# Editing a minibinder against a CheW-like domain-containing protein

The target is a CheW-like domain-containing protein from Chloroflexus.

Target sequence: MILLIETVARRYVCRQHDVDSVGLATQAEQDERGRRIMRHHLGPLLDPADPPASGRLHALTINLRRRVVELVVPRVDLLAEAPVIVPLAPFLTARLRLPWANGVALLDDQPVIVLDLRRMAADLALGLRLAHA

Starting binder sequence: NEDEDFKKFLELMKEFLIFMSEEMAKEFKKEFAKKMEKAKTPEEKLKVLFEELFVPKAAKELMEQNMKALKISPEALKNPKNQKMLEDFLKQ

Computed backbone of the complex, before any changes:
């Protein structure tokens, strides 16, 4: 199962399995188990030129051992048919800041980047960030 | 229609630059251009393009499947318009 994820400026996909739940974004600081919720707008995380969204927003929730990560986007849809995912080669992946892009898929004749949201959430929980040059 | 498919593919390549630092993006384009100069025919250039981005060298058979999945013709770089678009991308 594949999720279509829309930010203000871009479209991405991810495997549904990367995400523990999808719901409306809230302002909660902790989940029901007392874990701290770390909330980030997905768009500006990936592309600083992709502004944070406003209005009614959705959250992609990823539960980690000591943290909950919520990635906030204006829209999430479940795709009825999963596209073929084309993997990335080492020449490309060795030059990415983080391994958050792990494939490409064709969606309605448009290539889109496949995100590894579980790895992204783990990196965010560890406080990792990329240097900008 | 083939022109539009290849244009969408190059727009995707620009999206990957978002995941790179400015320094890494320049190095990526420079090294990629060097690889492209060594390829003599349009078919060889397309093979380099896909092998370096989407297919590990040990998995040559998968390249044709990946090209089909992304709707890229094996003859895409025989079209001078597509060659120019790729050259312009690498110069940016």

Nothing here is measured: all structures and effects on binding are computed predictions.

## 1. F9D

The F9D form of the binder is predicted to grip the target less tightly than the starting design, which serves as the first parent sequence. F9, in the binder's first helix, only grazes target P111, yet with aspartate there the binder has no reliable placement. So slight a contact hardly explains the loss; the phenylalanine may instead support the binder's own fold.

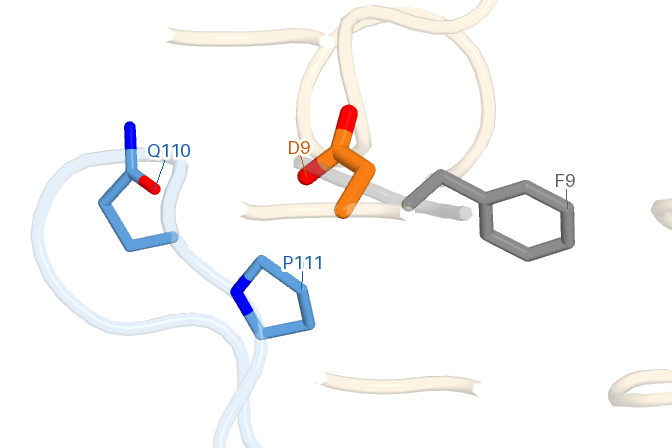
F9D beside target Q110 and P111, with the old side chain in gray, the new one in orange and target residues in blue. Throughout, dashed lines are the polar contacts of just the one model drawn; the text follows the consensus of the predictions, so the two can differ.

## 2. E31L

Carrying E31L, the binder is expected to bind far more weakly than the parent sequence. Binder E31, in helix 2, rests against target F91. Leucine might seem a natural partner for an aromatic ring, but the modelled complex becomes uncertain. The contacts do not explain why, though losing a negative charge near target R95 could matter.

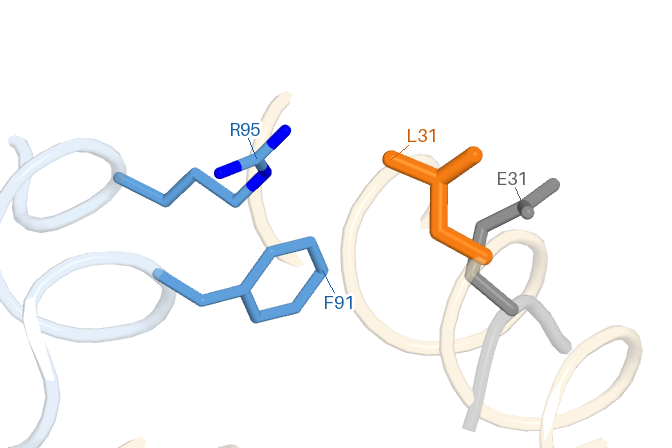
E31L with target F91 and R95.

## 3. K8Y

Relative to the parent sequence, K8Y leaves predicted binding about the same. In helix 1, binder K8 hydrogen-bonds to the backbone of target D109 and lies against P111, whereas tyrosine only brushes D109. Binder L70 and K71 also lose their packing with target V104 and L106, respectively. A new backbone hydrogen bond between binder V55 and target P87 may offset these losses. The edit is not kept.

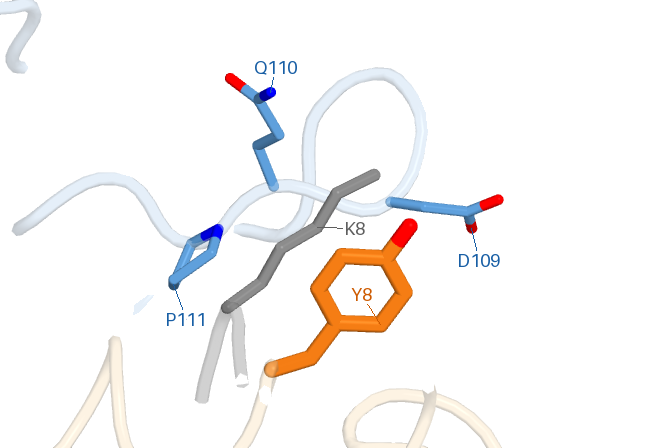
K8Y with target D109, Q110 and P111.

## 4. E52R

With E52R, binding to the target drops sharply, per the model. Binder E52, in helix 3, leans on target F91, while the arginine variant finds no dependable binding position. A longer, positively charged side chain may fit poorly among the binder residues gathered around that ring.

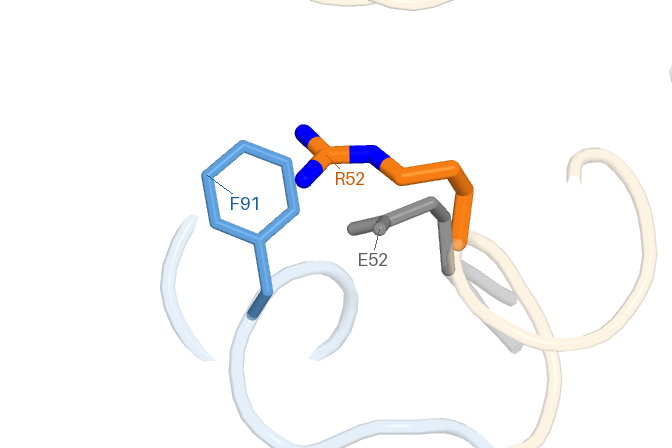
E52R with target F91.

## 5. I18D

The predicted grip of the I18D variant neither tightens nor loosens appreciably. Binder I18, in helix 1, contacts target R10 and D47, and its backbone hydrogen-bonds to R97. Aspartate trades these for a salt bridge with R10. Binder F19 picks up the contacts with R10 and D47 but loses target A101, and binder F54 loses target V104. Gains and losses appear to cancel, and the parent sequence keeps I18.

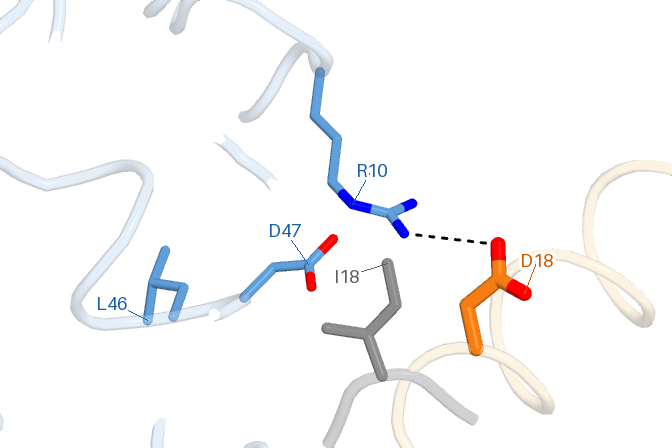
I18D with target R10, L46 and D47.

## 6. M20I

After M20I, the binder is predicted to bind much more loosely. Binder M20, in the loop following helix 1, lies against target R95 and L96. Isoleucine is also hydrophobic, yet no clear bound arrangement emerges. It branches close to the backbone, so it may be unable to follow the path of the flexible methionine chain.

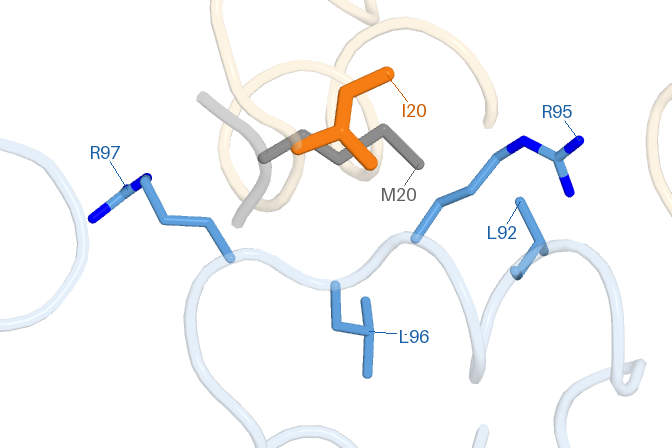
M20I with target L92, R95, L96 and R97.

## 7. L12Y

The L12Y form holds the target less tightly in the prediction. From helix 1, binder L12 meets target V104 and P111, a nonpolar patch on the strands. The variant cannot be placed with confidence, perhaps because tyrosine is too bulky for the patch or brings a hydroxyl with no partner.

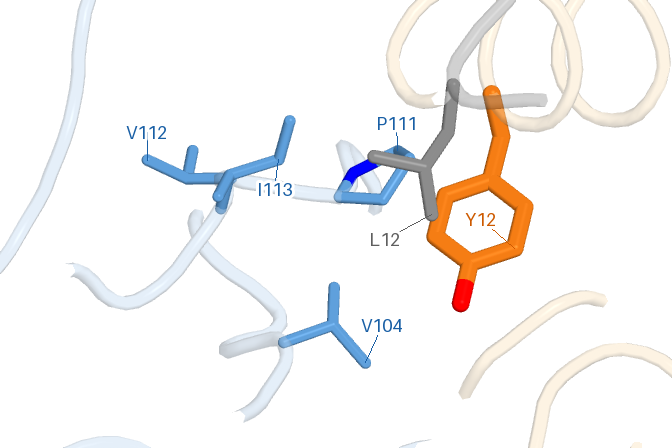
L12Y with target V104, P111, V112 and I113.

## 8. F32V

Carrying F32V, the design is predicted to be a much weaker binder than the parent sequence. Binder F32, in helix 2, sits against target F91, pairing two aromatic side chains. With valine the complex is poorly defined, plausibly because the short side chain cannot reach F91 and leaves a gap.

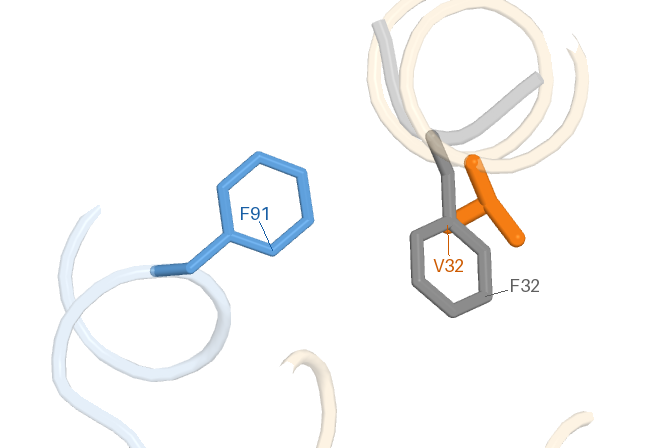
F32V with target F91.

## 9. L53K

Relative to the parent sequence, L53K makes for a far poorer binder in the model. Binder L53, in helix 3, forms a backbone-to-backbone hydrogen bond with target A89. Lysine could make the same bond in principle, yet the variant has no convincing docked position. The nonpolar leucine may be what holds this stretch of backbone in place.

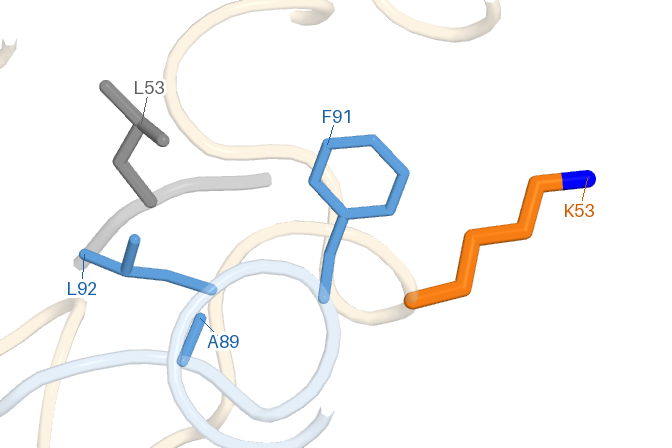
L53K, overlaid on the parent's pose, with target A89, F91 and L92.

## 10. F19P

With F19P, computed binding falls steeply. Binder F19, at the end of helix 1, nestles among target L46, A101, I113 and L115, and shares a backbone hydrogen bond with R97. The proline variant's placement is unresolved. Proline probably leaves this hydrophobic pocket unfilled, and its constrained backbone may also distort the helix end.

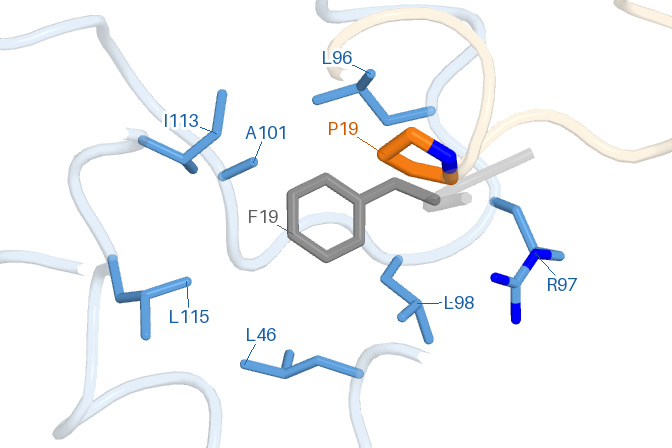
F19P with target L46, R97, A101, I113 and L115.

## 11. F54Y

The modelled grip of the F54Y variant loosens greatly. Binder F54, in the loop after helix 3, presses against target V86, L88 and V104. Tyrosine adds only a hydroxyl, yet the bound geometry becomes unreliable. Burying a polar group among these nonpolar side chains may be costly, or there may be no room for it.

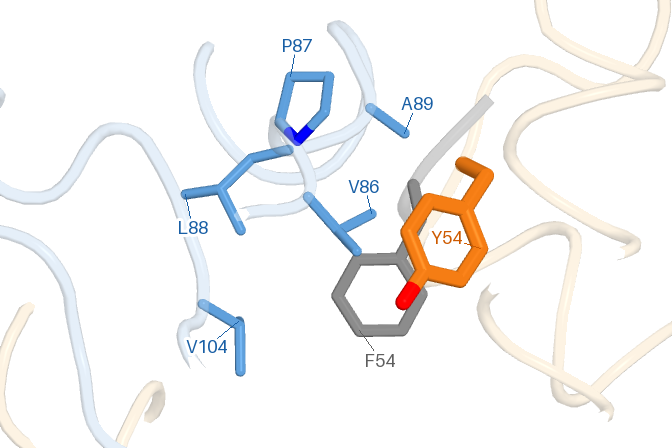
F54Y with target V86, L88 and V104.

## 12. F54S

After F54S, the binder is expected to bind far more loosely. Serine is small and polar, and likely cannot cover target V86, L88 and V104 as binder F54 does. Again no trustworthy complex results. Together with tyrosine, this suggests that the position needs both a close fit and a nonpolar surface.

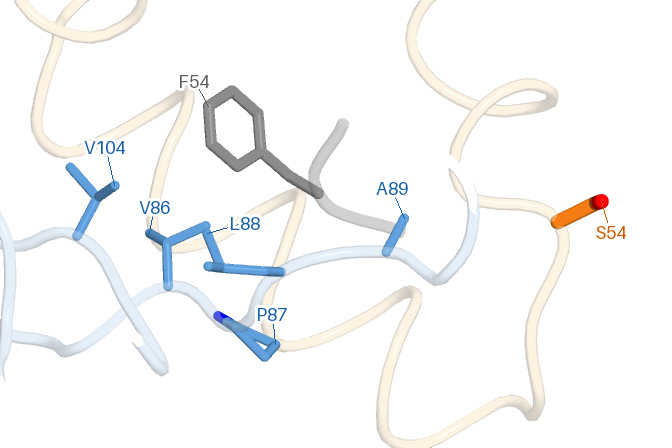
F54S, overlaid on the parent's pose, with target V86, L88 and V104.

## 13. E22F

The E22F form is predicted to grip the target much less tightly. Binder E22, early in helix 2, has no consistent contact with the target, and the variant's position is uncertain, so contacts offer no explanation. Glutamate often stabilizes the start of a helix, a role that phenylalanine may fill poorly.

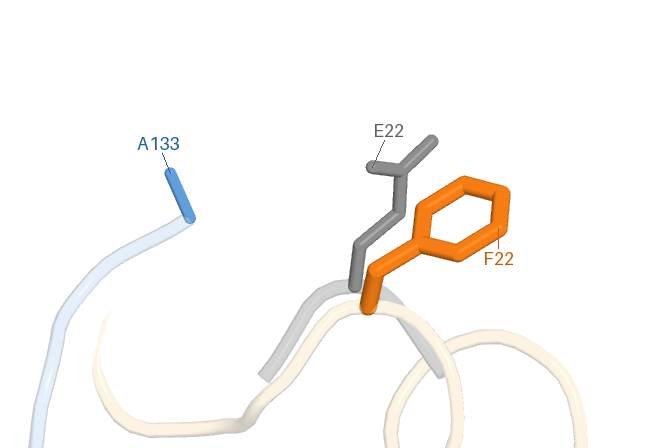
E22F with target A133.

## 14. S21V

Carrying S21V, the binder has far weaker predicted affinity than the parent sequence. Binder S21, in the loop between helices 1 and 2, only skims target R97, but with valine the model settles on no clear complex. That faint contact seems insufficient to explain it. Serine may cap helix 2 with its hydroxyl, which valine cannot do.

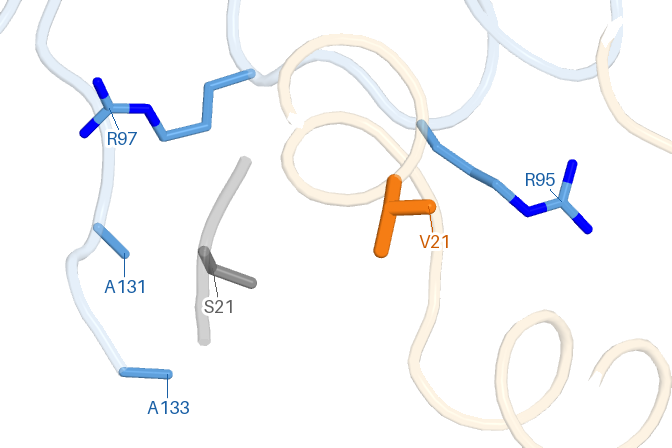
S21V, overlaid on the parent's pose, with target R95, R97, A131 and A133.

## 15. M24Q

Relative to the parent sequence, M24Q yields a better predicted binder. Binder M24, in helix 2, rests on target R95. Glutamine instead lies against R97 and hydrogen-bonds to its backbone, while the backbone of binder I18 loses its own bond to R97. The gain plausibly comes from an amide that offers hydrogen bonding at about methionine's reach. M24Q joins the parent sequence.

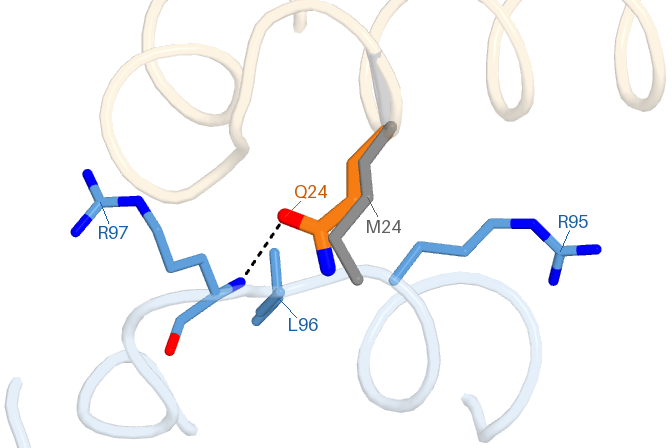
M24Q with target R95, L96 and R97.

## 16. L53F

With L53F added to the new parent sequence, binding drops, per the model. At binder position 53, both leucine and phenylalanine make the backbone hydrogen bond with target A89 and touch L92. Elsewhere, the salt bridge to target R95 passes from binder E27 to E31, and binder L12 gains contact with target V112. These shifts do not clearly explain the loss, though the larger ring may nudge the helices. L53 stays.

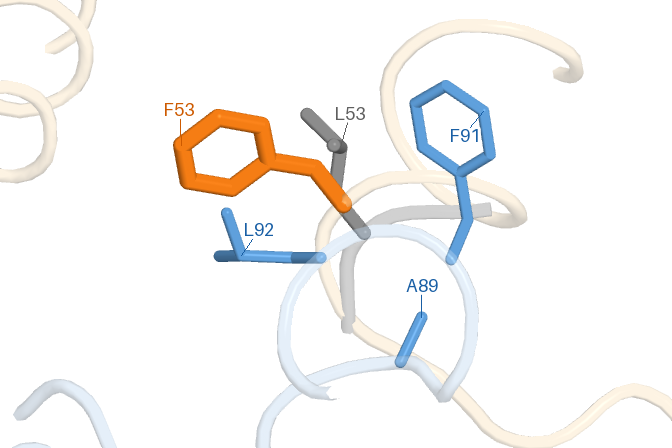
L53F with target A89, F91 and L92.

## 17. F54R

The computed grip of the F54R variant loosens severely. In the current parent sequence, binder F54 covers target V86 and L88; with arginine, no credible binding mode appears. A charged group probably suits this hydrophobic patch poorly, in line with the tyrosine and serine variants.

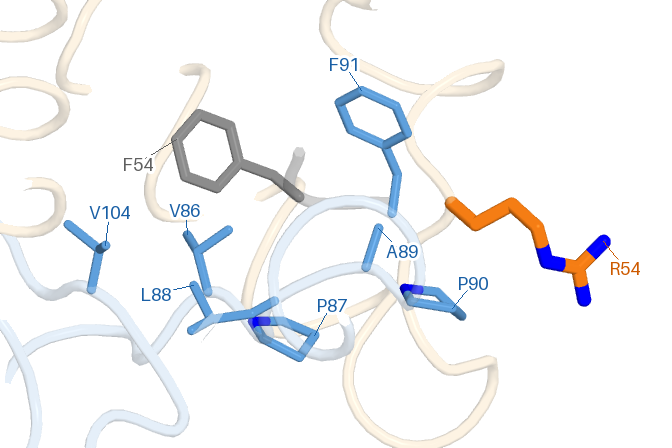
F54R, overlaid on the parent's pose, with target V86, L88, F91 and V104.

## 18. E15D

After E15D, the binder is predicted to bind much more tightly. Binder E15, in helix 1, forms a salt bridge with target R10 in the starting design, but in the current parent sequence it makes only glancing contact with R10 and I113. Aspartate forms that salt bridge. Being one carbon shorter, it may hold the same charge in a better position with less flexibility. E15D is carried forward alongside M24Q.

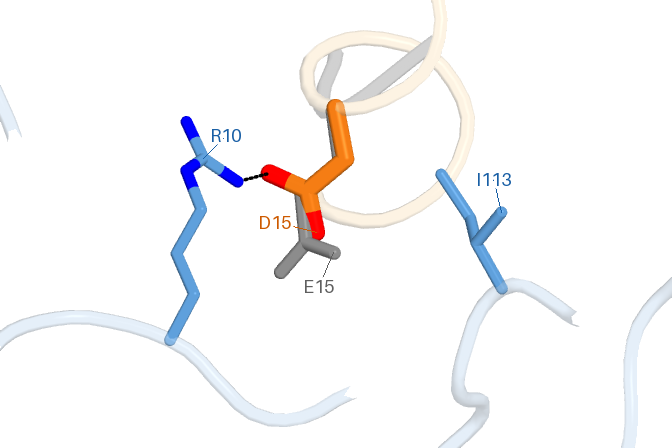
E15D with target R10 and I113.

## 19. E52V

The E52V form grips the target far more tightly in the prediction. Like the glutamate it replaces, binder V52 sits against target F91. A compact, nonpolar side chain may suit that ring better than either glutamate or arginine.

Contacts also shift elsewhere. Binder F16 gains target A101, while binder Q24 meets target R95 and recovers its hydrogen bond to the R97 backbone. Binder L12, L53 and F54 lose contact with target I113, L92 and L88, respectively, so the benefit may not be purely local. The edit is kept.

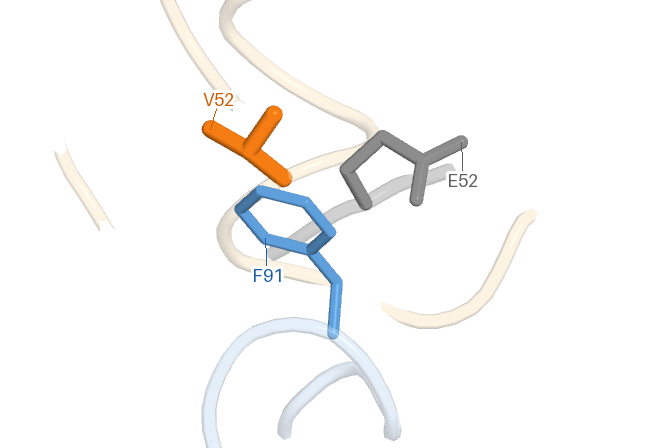
E52V with target F91.

## The resulting design

The best design in the series is E15D+M24Q+E52V. It is predicted to bind far better than the starting design, and its interface is modelled with confidence.

Final binder sequence: NEDEDFKKFLELMKDFLIFMSEEQAKEFKKEFAKKMEKAKTPEEKLKVLFEVLFVPKAAKELMEQNMKALKISPEALKNPKNQKMLEDFLKQ

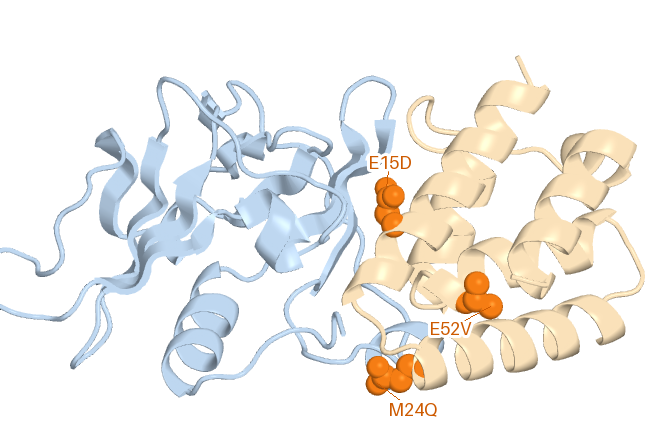
The whole final complex, with the target in pale blue, the binder in pale orange and the side chains that differ from the start as orange spheres.

## What this target wants from a binder

The predictions favor closely fitting nonpolar side chains across the target's hydrophobic face. Binder L12, F16, F19 and F54 cover a surface that includes target V86, L88, A101, V104, P111, I113 and L115, although F16 is untested by edits. Around target F91, the favored binder residues are an aromatic F32, a compact V52 and leucine at position 53, whose backbone bonds to target A89. More hydrophobicity is not always favored, since binder E31 does much better than leucine beside the same ring.

Near the target's arginines, the predictions favor well-placed polar groups. Binder D15 pairs with target R10, binder E27 with target R95, and binder Q24 with the backbone of target R97. Binder positions 8 and 18 tolerate the one edit tried at each.

The predictions argue against polar or charged replacements at binder position 54, lysine or phenylalanine at 53, arginine at 52, tyrosine at 12, valine at 32 and proline at 19. They also favor keeping binder M20, S21 and E22 at the turn into helix 2, where even residues with little or no target contact appear to matter.